# Shaping a minibinder for a pyrroline-5-carboxylate reductase domain protein

The target is a Rhizobiaceae protein containing a pyrroline-5-carboxylate reductase catalytic N-terminal domain. Its site consists of β-strands flanked by loops and helices, and a 70-residue minibinder pairs its first strand with one of those strands. All structures and binding effects described here are computed, not measured.

Target sequence: MKYSIIGSGAIGSAIARHFAKANISVSVANTRGPESLNPLADQLGPAIAPSDLTSALQADVVILAVPFDAVKDVLQGGSHWAGRVIVDATNAIDFKTFGPADLGGLPSSAVVAKFAPHASIVKGFNHILARILSRDADDGRGYGRRTLFVSGDHPQANQIVIQLMERLGFAAIDLGRLEEGGLLQQYGGALTSHSFVLQEMKGTGMADWDIVEH

Starting binder sequence: MKKKPVRLRLDPDDDSGYSFKLTPIKDDDDDLYLLSEYDKDGNLIQSTRIRAKSSKPNYKFALSIDKVKK

Folding the sequences together gives this model.
Amino acid sequence: MKYSIIGSGAIGSAIARHFAKANISVSVANTRGPESLNPLADQLGPAIAPSDLTSALQADVVILAVPFDAVKDVLQGGSHWAGRVIVDATNAIDFKTFGPADLGGLPSSAVVAKFAPHASIVKGFNHILARILSRDADDGRGYGRRTLFVSGDHPQANQIVIQLMERLGFAAIDLGRLEEGGLLQQYGGALTSHSFVLQEMKGTGMADWDIVEH
Amino acid sequence: MKKKPVRLRLDPDDDSGYSFKLTPIKDDDDDLYLLSEYDKDGNLIQSTRIRAKSSKPNYKFALSIDKVKK
Repeated sequence: MKYSIIGSGAIGSAIARHFAKANISVSVANTRGPESLNPLADQLGPAIAPSDLTSALQADVVILAVPFDAVKDVLQGGSHWAGRVIVDATNAIDFKTFGPADLGGLPSSAVVAKFAPHASIVKGFNHILARILSRDADDGRGYGRRTLFVSGDHPQANQIVIQLMERLGFAAIDLGRLEEGGLLQQYGGALTSHSFVLQEMKGTGMADWDIVEH
Repeated sequence: MKKKPVRLRLDPDDDSGYSFKLTPIKDDDDDLYLLSEYDKDGNLIQSTRIRAKSSKPNYKFALSIDKVKK
């Protein structure tokens, strides 16, 4: 399975760092061209492959980490999306108010989906600051693994992204459809800007466990 | 029950003062919860239905998302 990251800003670079740490090959592209990414590849090592935009858009899983207002132009460079996954790591921000953009009630990833017909859109990697995202998922403090969320309308695509997030060292939680968990995960949602950790319980707190079972 | 319980918690470095609770909704859908969001003074901001499925099929969420206490 081929992976790419579109965008080399704070979020894109944070994700690339995790690919490099996990020794999982990923193509990285931006609008300036692959030579602009040589410093990032030198820093992170051989798992990071600088690529032109057209080639990176052909990956099986395309991680979209550009500003939301660049999405239309970026995705117009791709085609034949059926059977491919786009991970929407973008945040729809109104930069006049710094609140969520007015999208007429649509989930932000539903707007992204309009520019990649037949792609399976999964919202992921978007909900925390890049400096938090770039930290080790298990940082040795004993509180568990940093948790990422996915949401999307294609359950098999959600599972593909969850499995990737776990290979990168994160815990991952499926929030269901874009109009369900996607609204909580997107910029302006209740989960956005909060970092969560997932911890396995070993017999401690059994009362909490009893309610979870019914 | 064969599933491993897991706890979803706010990172201890989260200094917002906010907290969350994840309460199972008793019905046929094991993945359905009530997510309650509380501000730094402990006031309920809102409660929303959420679907939350663990990435591990043998995991089951514990009942609350709270800040790890120091």

Each variant is made from, and compared with, the working design, meaning the best binder so far.

## Asp11 to Ala

Problem: What happens when Asp11, in the loop after the binder's first strand, becomes Ala?

Solution: The modelled interface improves, and Ala11 enters the working design. Asp forms salt bridges with target Arg141 and Arg146. Ala gives these up, keeps the backbone hydrogen bond to target Ser195, and rests against target Phe196 instead of Val197. Elsewhere, binder Lys4 and Arg9 gain polar contacts with target Glu200 and Gln199, which may help offset the lost bridges.

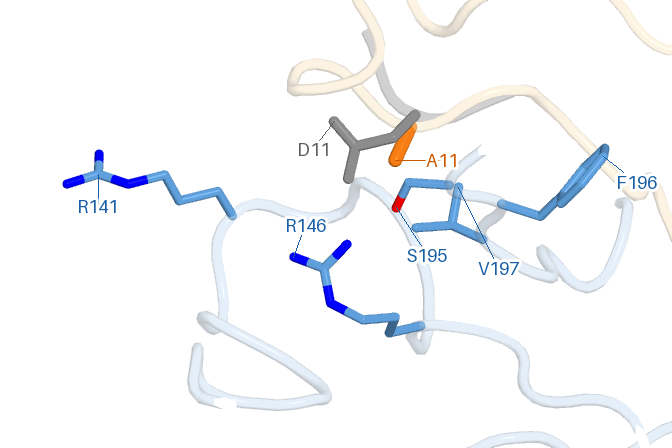
Asp11 to Ala, with the old side chain gray, the new one orange, and target residues including Arg141, Arg146 and Phe196 blue. Dashes in these pictures mark polar contacts in a single prediction; the text counts only contacts that most of the models share.

## Lys67 to Arg

Problem: Does changing the binder's loop residue Lys67 to Arg matter?

Solution: The predicted effect is neutral, so Lys67 stays. Both side chains are positive, and neither holds a lasting contact with the target.

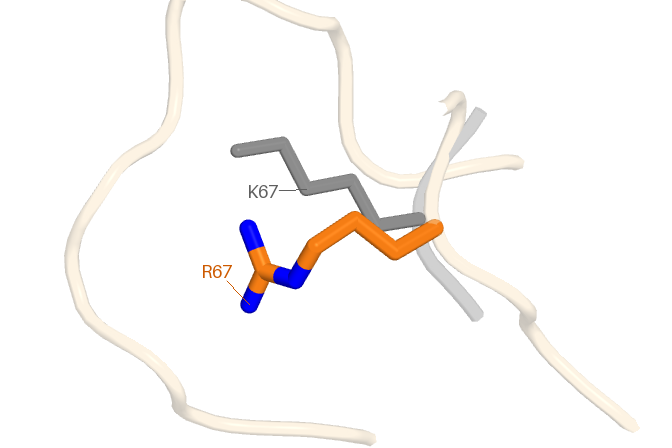
Lys67 to Arg, with no target residue near enough to draw.

## Arg9 to Leu

Problem: How does the binder's first strand respond to changing Arg9 to Leu?

Solution: The result is a predicted loss. Backbone pairing with target Val197 survives, but Leu merely touches target Gln199, where Arg makes a hydrogen bond. Nonpolar contact seems a poor replacement beside this amide.

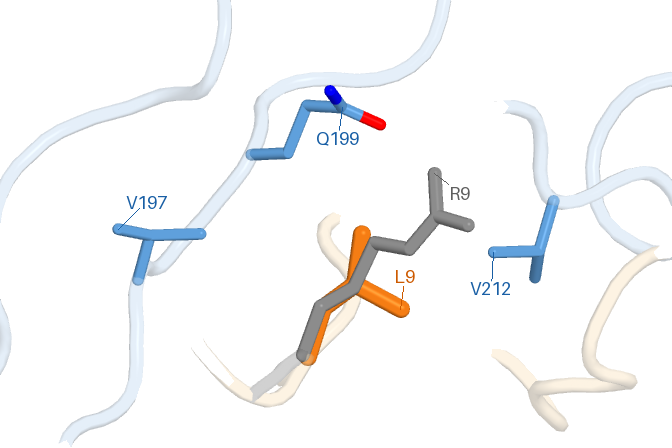
Arg9 to Leu beside target Val197, Gln199 and Val212.

## Phe20 to Tyr and Ala62 to Trp

Problem: What follows from changing binder Phe20 to Tyr in the second strand and Ala62 to Trp in a loop?

Solution: The modelled interface deteriorates sharply. Tyr keeps Phe's contacts with target His194 and Phe196, adding hydrogen bonds to His194 and the target's Ala190 backbone, while Trp reaches target Trp209. However, binder Ser55 loses its backbone bond to target Ala172. New contacts may come at a cost elsewhere, though neither substitution can be blamed alone.

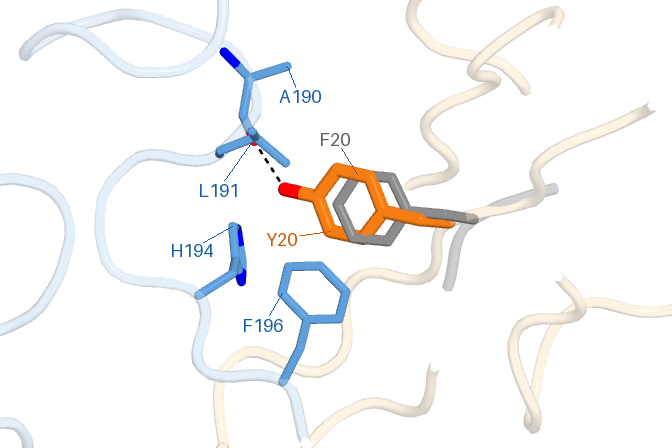
Phe20 to Tyr among target Ala190, Leu191, His194 and Phe196.

## Phe61 to His

Problem: In the binder's fifth strand, what does changing Phe61 to His do?

Solution: It is predicted to be very damaging. Phe lies against target Ile173 and Leu198, whereas His finds no stable partner, and binder Tyr59 loses its contact with target Leu198 and its hydrogen bond to target Glu200. The smaller, more polar ring probably suits this hydrophobic patch poorly.

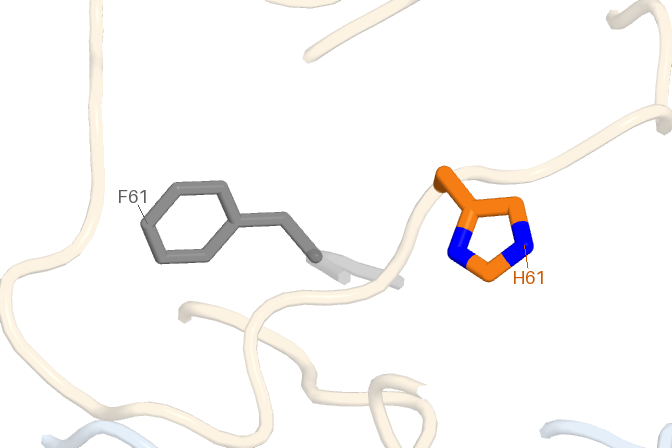
Phe61 to His, with the old binder overlaid on the new pose and no target residue within drawing range.

## Pro12 to Ser and Ala52 to Lys

Problem: Suppose two binder loops change, Pro12 to Ser and Ala52 to Lys. What then?

Solution: The predicted loss is large. Beforehand, Pro rests on target Tyr143 and Ala grazes target Ile173 and Asp174. The variant cannot be placed reliably on the target, so its contacts cannot tell us which substitution is responsible.

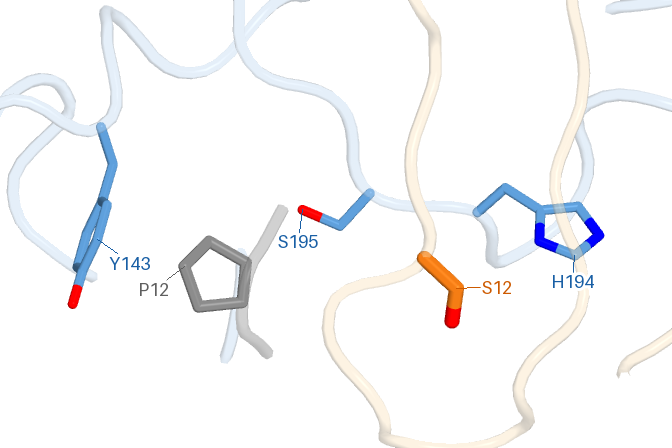
Pro12 to Ser, superimposed on the earlier pose near target Tyr143, His194 and Ser195.

## Phe20 to Glu

Problem: What if binder Phe20 changes alone, this time to Glu?

Solution: The predicted effect is strongly negative. Glu still touches target His194 and Phe196, and even hydrogen bonds to the histidine. That bond apparently cannot repay the loss of an aromatic surface and the cost of placing a charge beside a nonpolar ring.

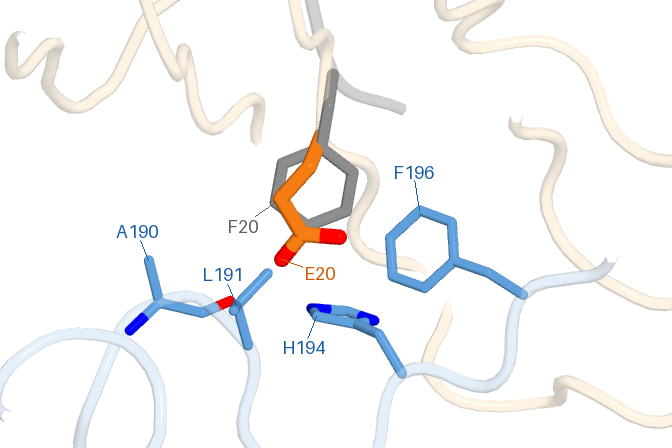
Phe20 to Glu with target Ala190, Leu191, His194 and Phe196.

## Ala62 to Leu

Problem: What comes of enlarging the binder's loop residue Ala62 to Leu?

Solution: The substitution is predicted to be tolerated, without gain, and Ala62 remains. Ala only brushes target Val212, while Leu leans on target Trp209. Binder Arg7 meanwhile loses contact with target Met201, so the changes may cancel.

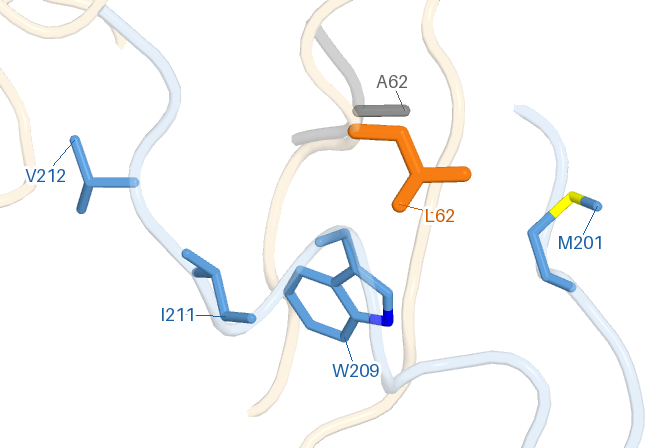
Ala62 to Leu near target Met201, Trp209 and Val212.

## Arg9 to Asn

Problem: How does a polar substitution, Arg9 to Asn, fare in the binder's first strand?

Solution: The modelled interface deteriorates. Like Leu, Asn preserves backbone pairing with target Val197 but lacks the hydrogen bond to target Gln199. Together, the two variants suggest that this position needs reach as well as polarity.

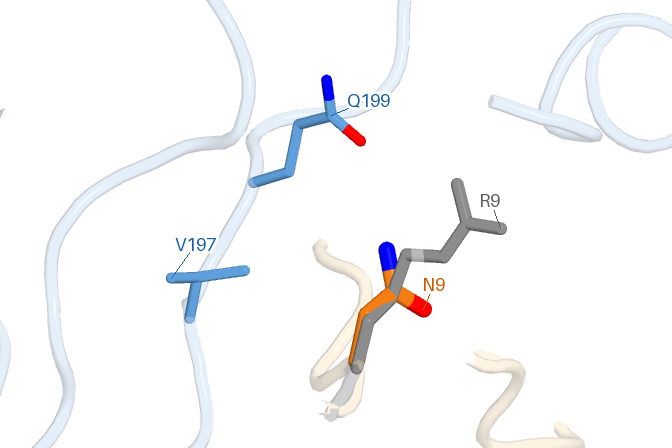
Arg9 to Asn opposite target Val197 and Gln199.

## Leu8 to Arg and Arg9 to Ser

Problem: What about changing two neighbours in that strand, Leu8 to Arg and Arg9 to Ser?

Solution: The pair is predicted to be severely damaging, and no dependable pose emerges. In the working design, Leu8 nestles among target Thr147, Ile173, Phe196 and Leu198. A charge there is probably costly, but Arg9 is removed too, so the effects cannot be separated.

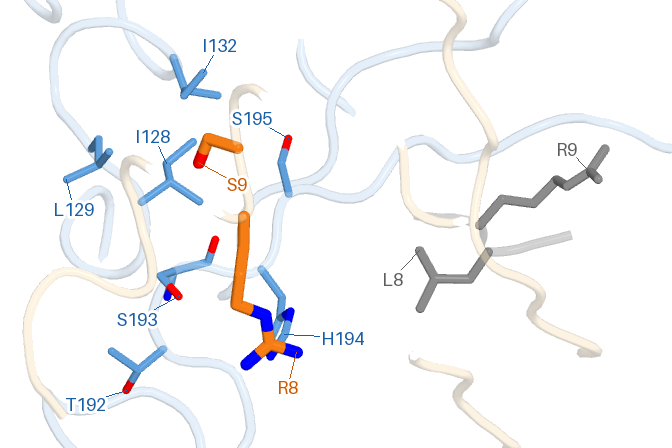
Leu8 to Arg and Arg9 to Ser, overlaid on the earlier pose, with target residues including Ile132, His194 and Ser195.

## Leu10 to Phe

Problem: Further along the binder's first strand, what does Leu10 to Phe bring?

Solution: It brings a large predicted loss. Leu contacts target Phe196, and Phe keeps that contact while adding target His194. The contacts do not explain the result, although the rigid ring may be awkward to accommodate.

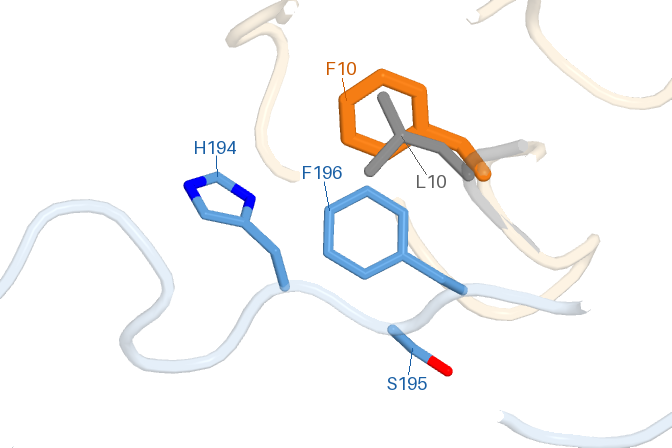
Leu10 to Phe against target His194, Ser195 and Phe196.

## Ser55 to Leu and Ala62 to Lys

Problem: How do the binder loop substitutions Ser55 to Leu and Ala62 to Lys act together?

Solution: The modelled interface deteriorates greatly, and the binder shifts position. Ser hydrogen bonds to target Glu166 and pairs its backbone with target Ala172, whereas Leu loses both bonds and meets target Ile173. Position 62 trades a glancing contact with target Val212 for one with Met206. Losing the serine anchor is a plausible cause, though it is not tested alone.

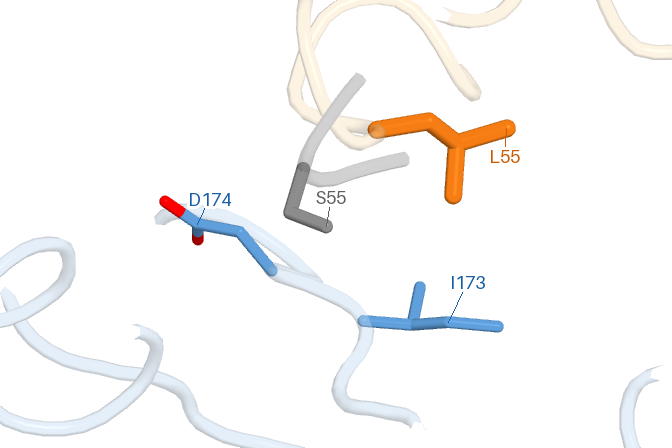
Ser55 to Leu near target Ile173 and Asp174, with the old binder superimposed on the new pose.

## Ser64 to Pro

Problem: What is the effect of changing Ser64 to Pro in the binder's C-terminal loop?

Solution: The predicted effect is negative. Ser has no persistent target partner, and Pro gains one in Trp209. Yet binder Asp13 and Asp14 lose hydrogen bonds to target Ser195 and His194. Proline's restricted backbone may alter how the binder settles.

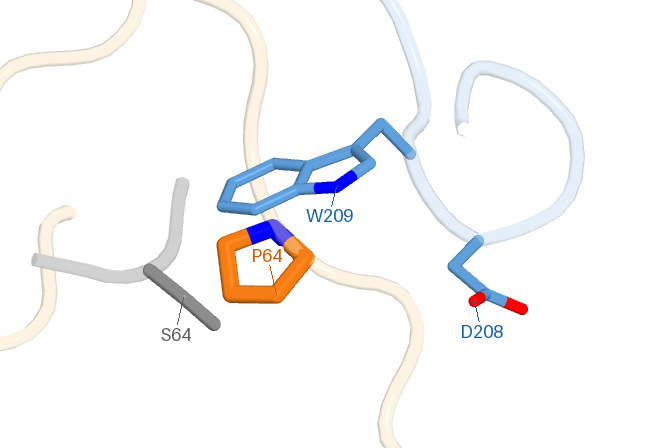
Ser64 to Pro by target Asp208 and Trp209, with the old binder overlaid on the new pose.

## Lys60 to Arg

Problem: Does Lys60 to Arg, in the binder's fifth strand, make a difference?

Solution: There is no appreciable predicted gain or loss, and Lys60 is kept. Arg reaches target Trp209, whereas Lys makes no sustained contact. As with Leu at binder position 62, touching this tryptophan seems to add little.

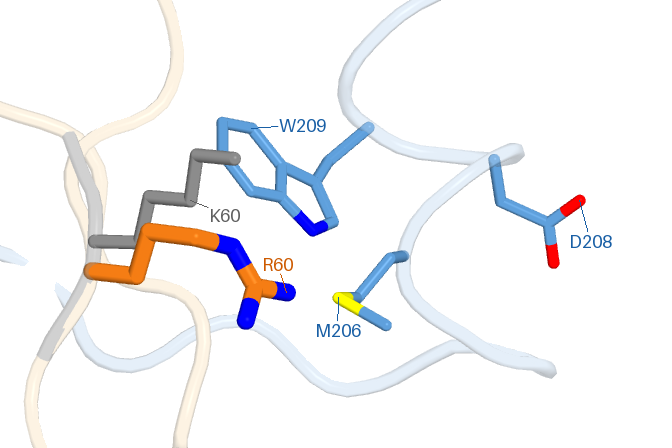
Lys60 to Arg alongside target Met206, Asp208 and Trp209.

## Leu10 to Tyr

Problem: What should we expect from changing binder Leu10 to Tyr?

Solution: The predicted loss is large. Leu sits against target Phe196, but the Tyr variant has no trustworthy pose to inspect. With Phe also faring badly, the likely lesson is that this position prefers a smaller aliphatic side chain to a ring.

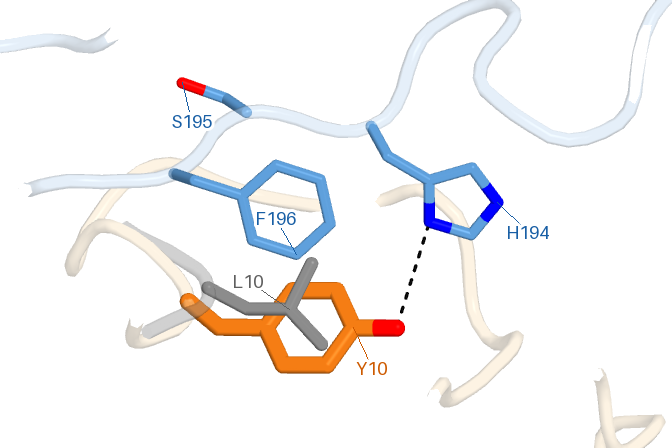
Leu10 to Tyr with target His194, Ser195 and Phe196.

## Lys2 to Glu and Ala52 to Phe

Problem: What happens on changing Lys2 to Glu near the binder's N-terminus and Ala52 to Phe after its fourth strand?

Solution: The pair is predicted to be advantageous, and both substitutions join the working design. Position 2 has no stable target contact either way. Where Ala only skims target Ile173 and Asp174, Phe lies across Ile173 and Leu175, and binder Arg51 gains contact with target Gly176. Covering this hydrophobic surface may explain the gain, but neither substitution is isolated.

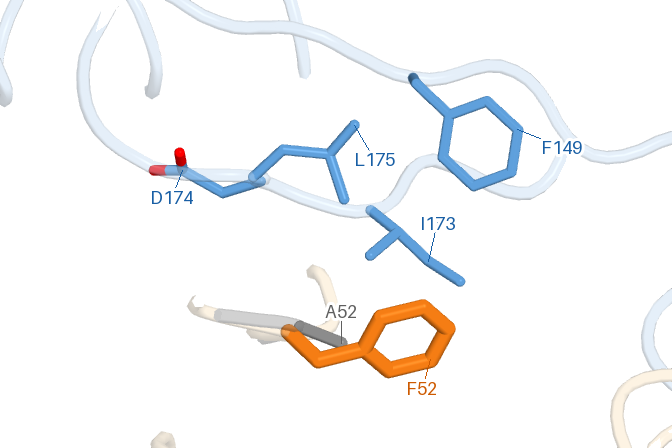
Ala52 to Phe among target Phe149, Ile173, Asp174 and Leu175.

## What the target asks of a binder

The best design combines Lys2 to Glu, Asp11 to Ala and Ala52 to Phe. Its interface is confidently modelled, with a large predicted gain over the start.

Final binder sequence: MEKKPVRLRLAPDDDSGYSFKLTPIKDDDDDLYLLSEYDKDGNLIQSTRIRFKSSKPNYKFALSIDKVKK

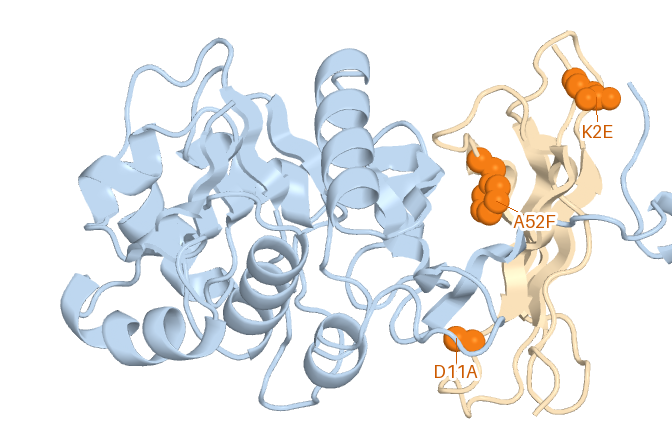
The whole final complex, with the target pale blue, the binder pale orange and the substituted side chains as orange spheres.

The predictions favor a binder strand whose positions 5, 7, 9 and 11 make backbone bonds with target Met201, Gln199, Val197 and Ser195. Along it, they favor Leu at 8 and 10, a long polar Arg at 9, and Ala over Asp at 11. In the final model, binder Asp13 supplies salt bridges to target Arg135 and Arg146.

Beside this strand, the favored design covers the target with nonpolar rings: binder Phe20 on target His194 and Phe196, binder Phe61 on target Ile173 and Leu198, and binder Phe52 on target Ile173 and Leu175. The binder's small, polar Ser55 secures the edge at target Glu166 and Ala172.

The predictions disfavor aromatic rings at binder position 10, shorter side chains at 9, Glu at 20, His at 61 and Pro at 64. Less certainly, since they appear only in paired substitutions, a charge at 8 and a bulky nonpolar residue at 55 are also best avoided. Extra contact with target Trp209 brings no predicted gain in any variant that adds it.